User: The target is a FAS1-like dehydratase domain-containing protein from unclassified Chloroflexota.

Target sequence: MTTLAGLEKGYEFPAVSFDLSDQWVDAYVASVEDEVVAALDGEFVPPMAIAALAIRALLEHSSLPPGSLHAGQELAFAAPVRRGETLTVAARIASRGERAGWVLMGVELHVARDGVAVMTGRATLSFPVAEGAVA

Starting binder: MARDPLRYRRERDNRRVTDAESWERSLIEIDKIVRRLLRRRGRTPLSAVREDGGYEVRLEGNTLTVRILRAAAQ

The two are predicted to dock like this:
Amino acid sequence: MTTLAGLEKGYEFPAVSFDLSDQWVDAYVASVEDEVVAALDGEFVPPMAIAALAIRALLEHSSLPPGSLHAGQELAFAAPVRRGETLTVAARIASRGERAGWVLMGVELHVARDGVAVMTGRATLSFPVAEGAVA
Amino acid sequence: MARDPLRYRRERDNRRVTDAESWERSLIEIDKIVRRLLRRRGRTPLSAVREDGGYEVRLEGNTLTVRILRAAAQ
């Protein structure tokens, strides 16, 4: 398990595949709608559901530093996705900087189907600089 | 310590993420805001709009950009 706290710019997360099952998509739609009925009859996966599931798959192999904040999110949607499809998420640390006792880290996300991008994104995280003193 | 951060702090920071579930929840909140904005306006692109006291949301074409700020007390 790799913590994000120690990752440097250029680190590449292991690629992970995930399925957009009807069960998972229905649960997501219920979470974002006041009324479930109209949203559940669509064959297309809501674009933000792709981001949510990609993050879940990605963090299976990583942990978040204590005190982490989700400071920003960029997403670009390149292609629609249907229920039942299998996607692959890859991620990399695109930037890492320190300001006022905090690390500011950009995590770039790429989601593809059969090697063709369906969504790209960039999350901005901040977390306190770890105490660097040697014990 | 991180064993019960809500007990140590008087207010939750809406930006806090501790695990995959909390990050997913942050994305769900963003989606809810986008959906409300689209219903209200009925078109894209959107300009930056702060919704629910902590989110600056922009949707232009197929690109969503969000800055998540600490929610102000009302």

Expert: All structures and outcomes here are computed predictions, with no experimental confirmation.

User: The first trial changes the binder's W to Y at position 23, where it rests against target I55, L59, L64, A123 and L125. Is this predicted to strengthen or weaken binding?

Expert: Neither; predicted binding stays about the same, so the starting design remains the parent. Y23 keeps I55 and hydrogen-bonds to target H70 and Q73, which may offset the lost hydrophobic contact.

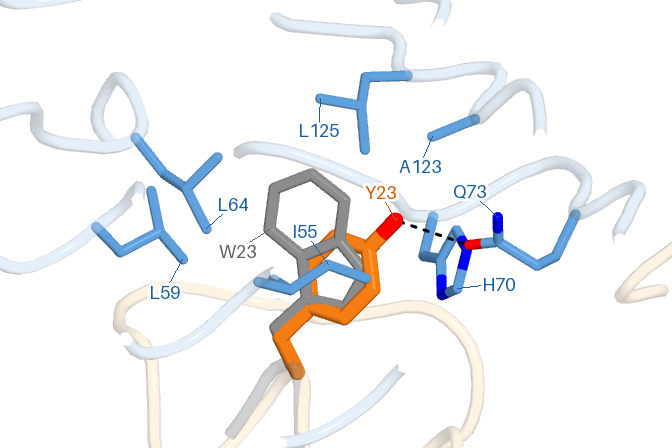
W to Y at position 23 near target I55, H70 and Q73, with the old side chain gray, the new one orange and target residues blue. Each close-up shows one of several predicted models, with close polar atoms joined by dashes; some don't hold up in repeat predictions, and the text doesn't count them.

User: Next come L to Q at position 46 and L to V at position 59. Neither leucine steadily touches the target. Should we expect a gain in binding?

Expert: No, predicted binding is neutral, and the parent stays. The replacements also sit clear of the target, which probably explains it.

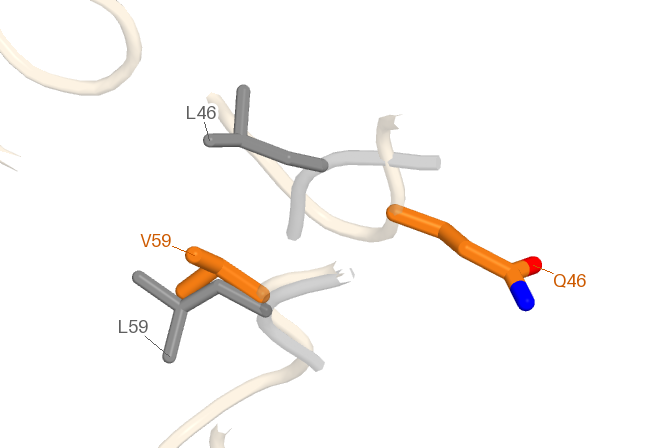
L to Q at position 46 and L to V at position 59, with no target residue close enough to draw.

User: Briefly: D to Q at position 19, I to L at 28, D to P at 31 and R to Q at 67, and predicted binding? Binder I28 touches target Y28, S31 and V32, and D31 hydrogen-bonds to that tyrosine. The other two only graze the target.

Expert: They impair it severely and are dropped. No reliable bound arrangement emerges. Proline cannot make that hydrogen bond and may disrupt the first helix, though no change is isolated.

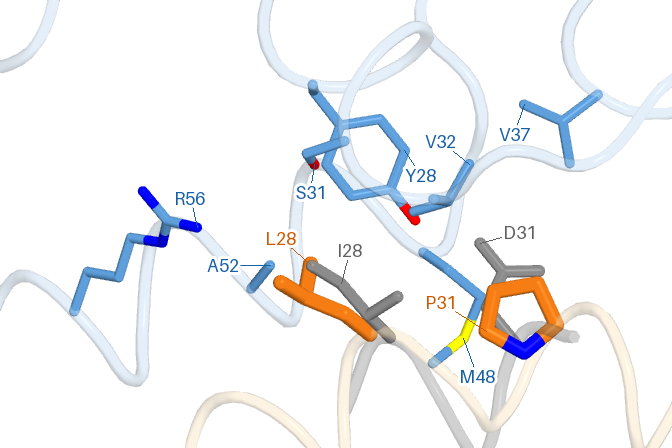
D to P at position 31 and I to L at position 28 near target Y28, S31, V32 and M48.

User: Is L to V at position 59 alone, still away from the target, predicted to strengthen or weaken binding?

Expert: Neither, so the parent stays. V59 makes no steady contact either, and valine generally suits a strand like this one.

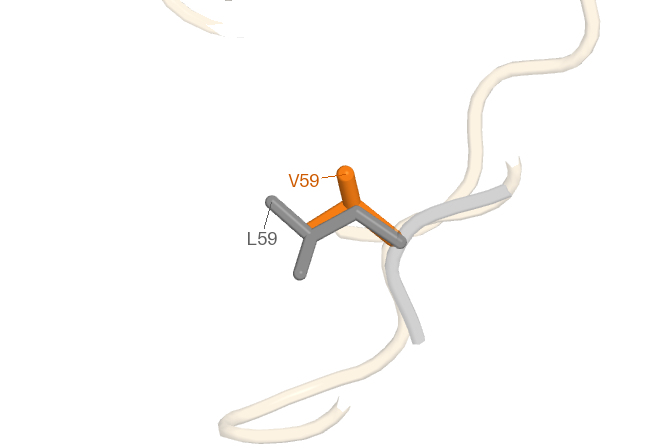
L to V at position 59, with no target residue in range.

User: Now take R to V at position 15, T to D at 18, W to F at 23 and I to V at 68. Binder R15 touches target L69, T18 brushes L64, W23 fills its hydrophobic patch, and I68 touches H70 and A71. Is this a predicted gain?

Expert: No, it is a large predicted loss and is discarded. V15 and V68 keep their backbone hydrogen bonds but lose side-chain contact with target L69 and H70, respectively. F23 loses L64 and A123, while D18 only skims a loop. The smaller side chains may together cover too little surface.

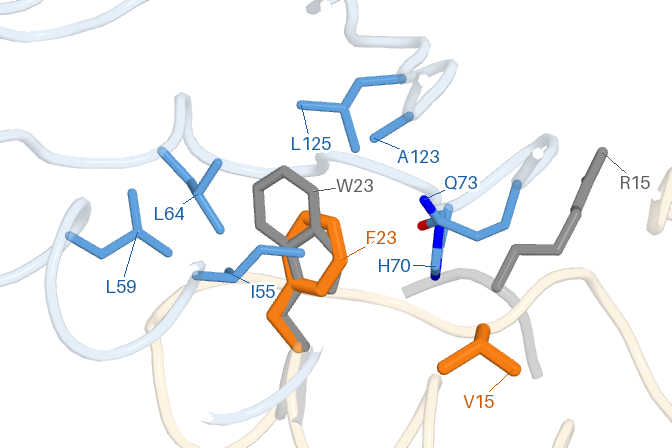
W to F at position 23 and R to V at position 15 near target I55, H70 and L125.

User: Briefly: just R to V at position 15 and I to V at 68, from those same contacts, and predicted binding?

Expert: Again they impair it greatly, and the parent stays. The same contacts with target L69 and H70 disappear. This pair suffices for a large loss, but either change could be responsible.

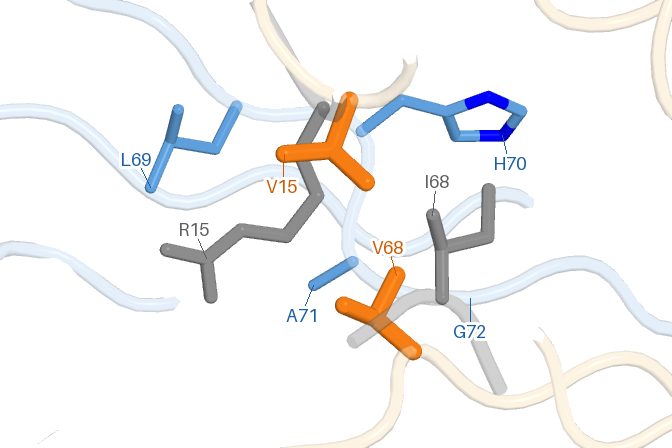
I to V at position 68 and R to V at position 15 beside target L69, H70 and A71.

User: Consider A to Q at position 20, R to E at 39, N to D at 62 and R to M at 67. Binder A20 touches target L59, and N62 bonds to the backbone of F77. R67 makes scant contact and R39 none that lasts. Is predicted binding stronger or weaker?

Expert: Much weaker, with no dependable placement, so none is kept. Glutamine might crowd target L59, or the more negative charge might matter, but the causes cannot be separated.

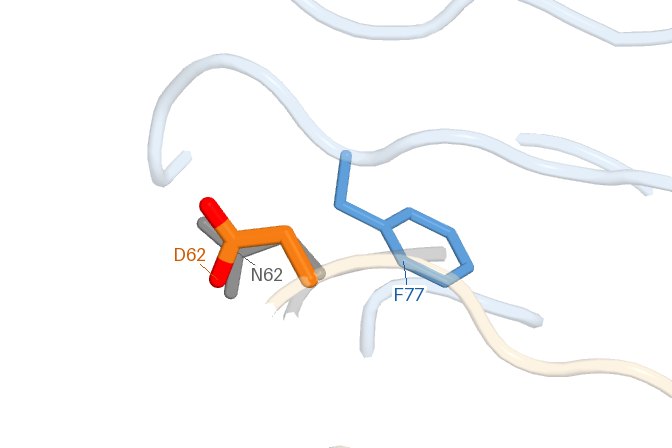
N to D at position 62 near target F77, with the variant overlaid on the parent's pose.

User: What about T to E at position 18, which brushes target L64, and V to I at 49, which has no steady contact? Should we expect a gain?

Expert: Yes, binding is predicted to improve, and this becomes the parent. The binder shifts, and I49 in its second helix meets target P47, F77, A78, A79 and P80. The longer hydrophobic side chain plausibly suits this nonpolar patch. E18 still only brushes L64, though its contribution cannot be excluded.

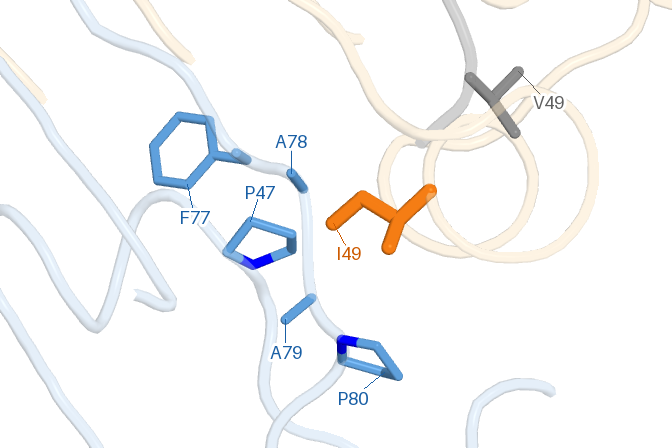
V to I at position 49 near target P47, F77 and P80, with the earlier binder overlaid on the new pose.

User: Briefly: S to D at position 26, whose serine hydrogen-bonds to target H70, and predicted binding?

Expert: It improves it and is carried forward. D26 keeps the bond, and binder N14 gains contact with target L69 and A71. A carboxylate is probably a better partner for histidine than a hydroxyl is.

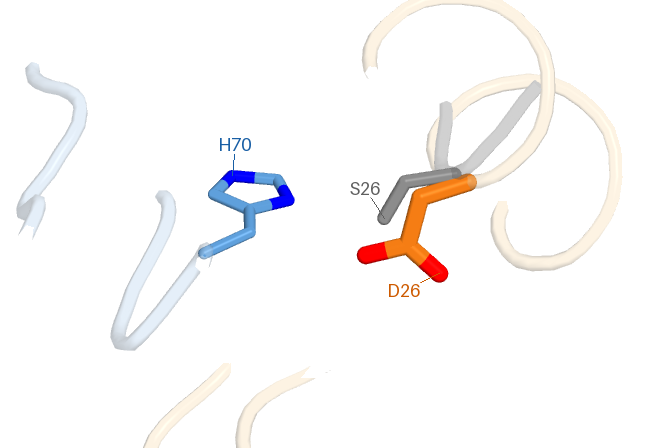
S to D at position 26 beside target H70.

User: Next are D to E at position 19, K to S at 32, T to A at 44 and V to I at 57. Binder D19 grazes target L59 and L64, K32 touches V32, T44 touches V37, and V57 pairs with the backbone of L75. Is this predicted to strengthen or weaken binding?

Expert: To weaken it sharply, leaving no trustworthy pose, so the parent stays. Shortening residues 32 and 44 may remove useful contact, but the culprit is unclear.

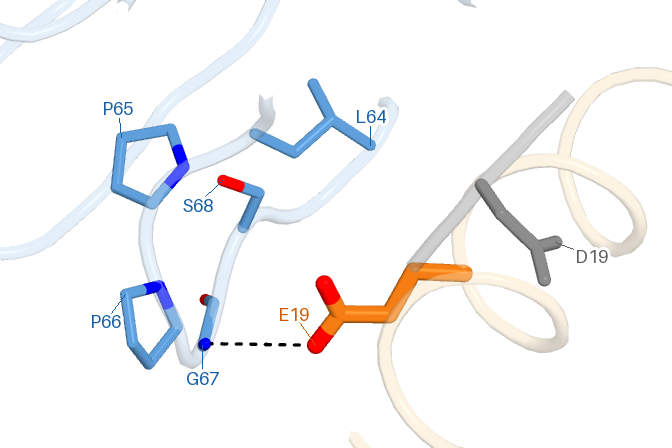
D to E at position 19 near the target loop from L64 to S68.

User: Take D to N at position 26, R to H at 39, P to D at 45 and R to D at 58. Binder D26 bonds to target H70, R39 brushes D34, P45 touches P47, and R58 forms a salt bridge with E74. Is this a predicted gain?

Expert: No, predicted binding falls steeply, and all are dropped. N26 hardly reaches target H70, and the other three make no steady contact. D58 probably repels target E74, though the losses may be cumulative.

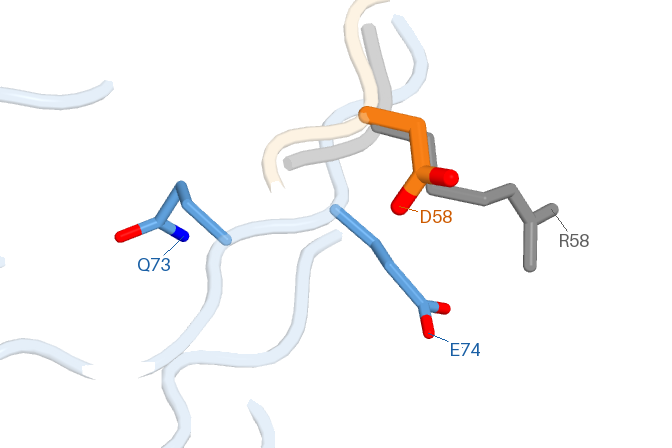
R to D at position 58 near target Q73 and E74.

User: Briefly: R to V at position 15, W to F at 23, L to Q at 46 and L to V at 59, and predicted binding? Binder R15 now has only a backbone bond to target H70. W23 touches I55, L64, H70, A123 and L125, L46 touches D41 and F44, and L59 pairs with Q73.

Expert: They improve it, giving a new parent. V15 and V59 keep their backbone bonds, and F23 keeps target I55, H70 and L125. Q46 still touches F44 and adds a hydrogen bond to the backbone of V45, a possible but unisolated source of the gain. All four appeared in earlier neutral or losing trials, so the shifted pose may matter: position 46 now reaches the target, and position 15 has no L69 contact to lose.

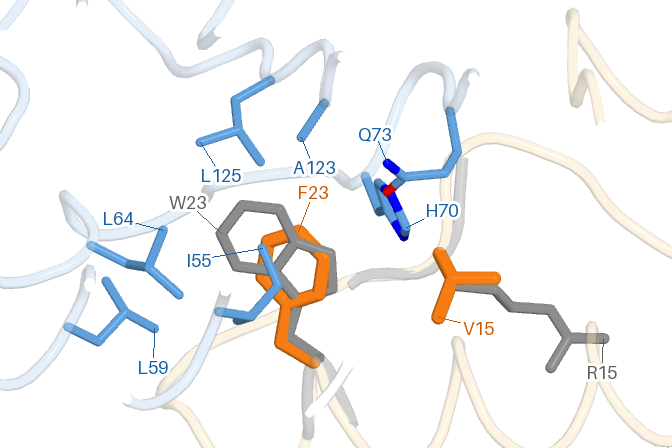
W to F at position 23 and R to V at position 15 near target I55, H70 and L125.

User: Are D to A at position 13, which lacks steady contact, and N to F at 14, which touches target L69, predicted to strengthen or weaken binding?

Expert: Neither, and the parent stays. A13 remains clear, while F14 adds target A71. That extra contact from a loop apparently counts for little.

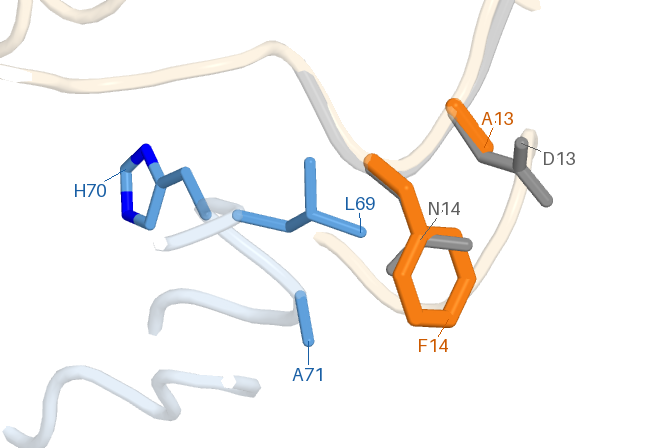
N to F at position 14 and D to A at position 13 near target L69 and A71.

User: Should we expect a gain from E to H at position 60, a strand residue without steady target contact?

Expert: No, predicted binding is neutral, so it is not kept. H60 finds no partner either, which likely explains the indifference.

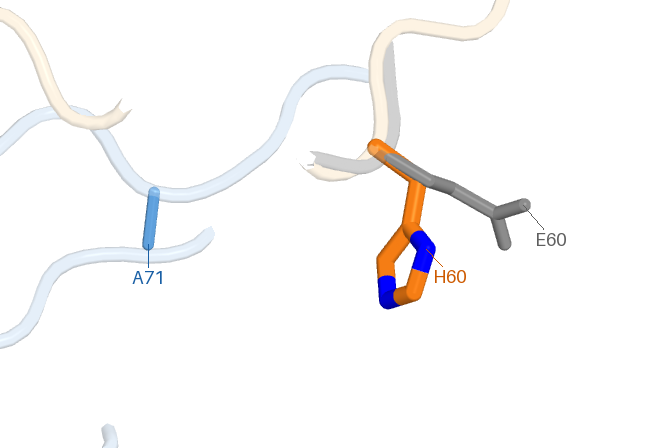
E to H at position 60 near target A71.

User: Briefly: E to Q at position 18, F to Y at 23, E to V at 24 and G to D at 54, and predicted binding? Binder E18 grazes target L64, and G54 grazes F77 and A78. F23 touches I55, H70 and L125, while E24 touches A52 and forms a salt bridge with R56.

Expert: They impair it, and the parent stays. Q18 changes little, D54 meets target A78, and Y23 trades L125 for hydrogen bonds to H70 and Q73. V24 keeps A52 but loses the salt bridge. That loss is a plausible cause, since tyrosine at 23 was tolerated earlier.

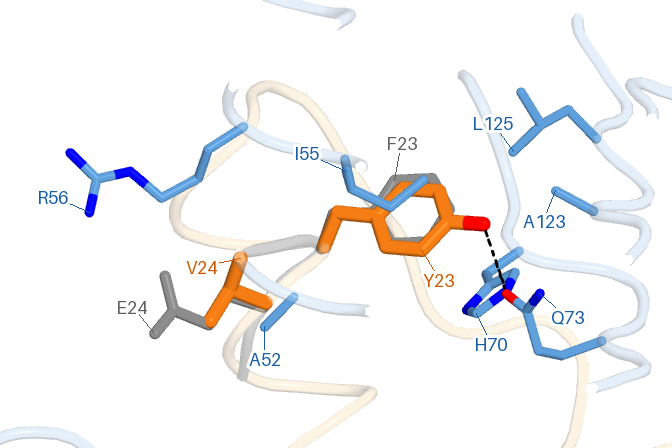
F to Y at position 23 and E to V at position 24 near target I55, R56 and H70.

User: Is A to L at position 72, a loop residue clear of the target, predicted to strengthen or weaken binding?

Expert: Neither, so the parent stays. L72 makes no steady contact, so its bulk probably goes unused.

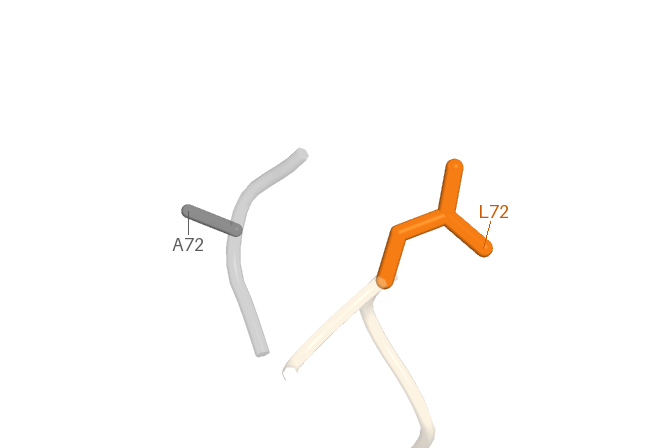
A to L at position 72, with the parent overlaid on the variant's pose and no target residue in range.

User: Which design is best overall, and what does this target want?

Expert: The best carries V15, E18, F23, D26, Q46, I49 and V59, and is predicted to bind far better than the start, with a confidently modelled interface.

Final binder: MARDPLRYRRERDNVRVEDAESFERDLIEIDKIVRRLLRRRGRTPQSAIREDGGYEVRVEGNTLTVRILRAAAQ

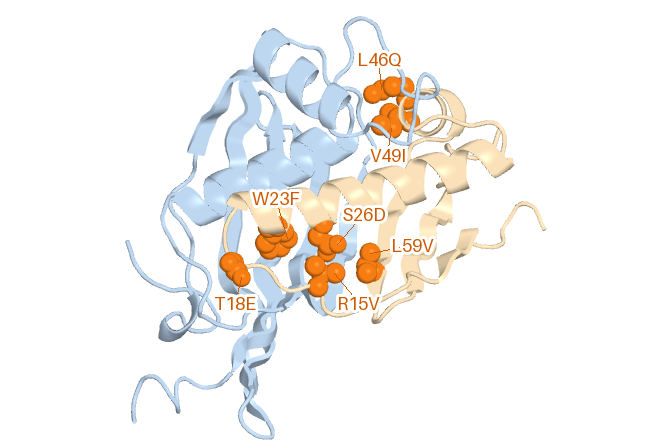
The final complex, with the target pale blue, the binder pale orange and side chains that differ from the start as orange spheres.

The predictions favor a first helix with an aromatic at 23 against target I55 and L125, and hydrophobic L27 and I28 against target M48 and V32, respectively. Acidic side chains complete it: binder E24 meets target R56, D26 meets H70, and D31 meets Y28.

In the second helix, they favor hydrophobic I49 against target P47 and F77, with Q46 bonding to the backbone of V45. Binder strand 55 to 59 pairs with target Q73 to F77, replacing the starting design's residues 62 to 68, and needs a positive side chain at 58 to pair with target E74. Binder V15 and V17 add backbone bonds to target H70 and S68.

The predictions argue against proline at 31, an acid at 58, and removing the acids at 24 or 26, although each was tried only alongside other changes. Single changes away from the target bring no predicted benefit.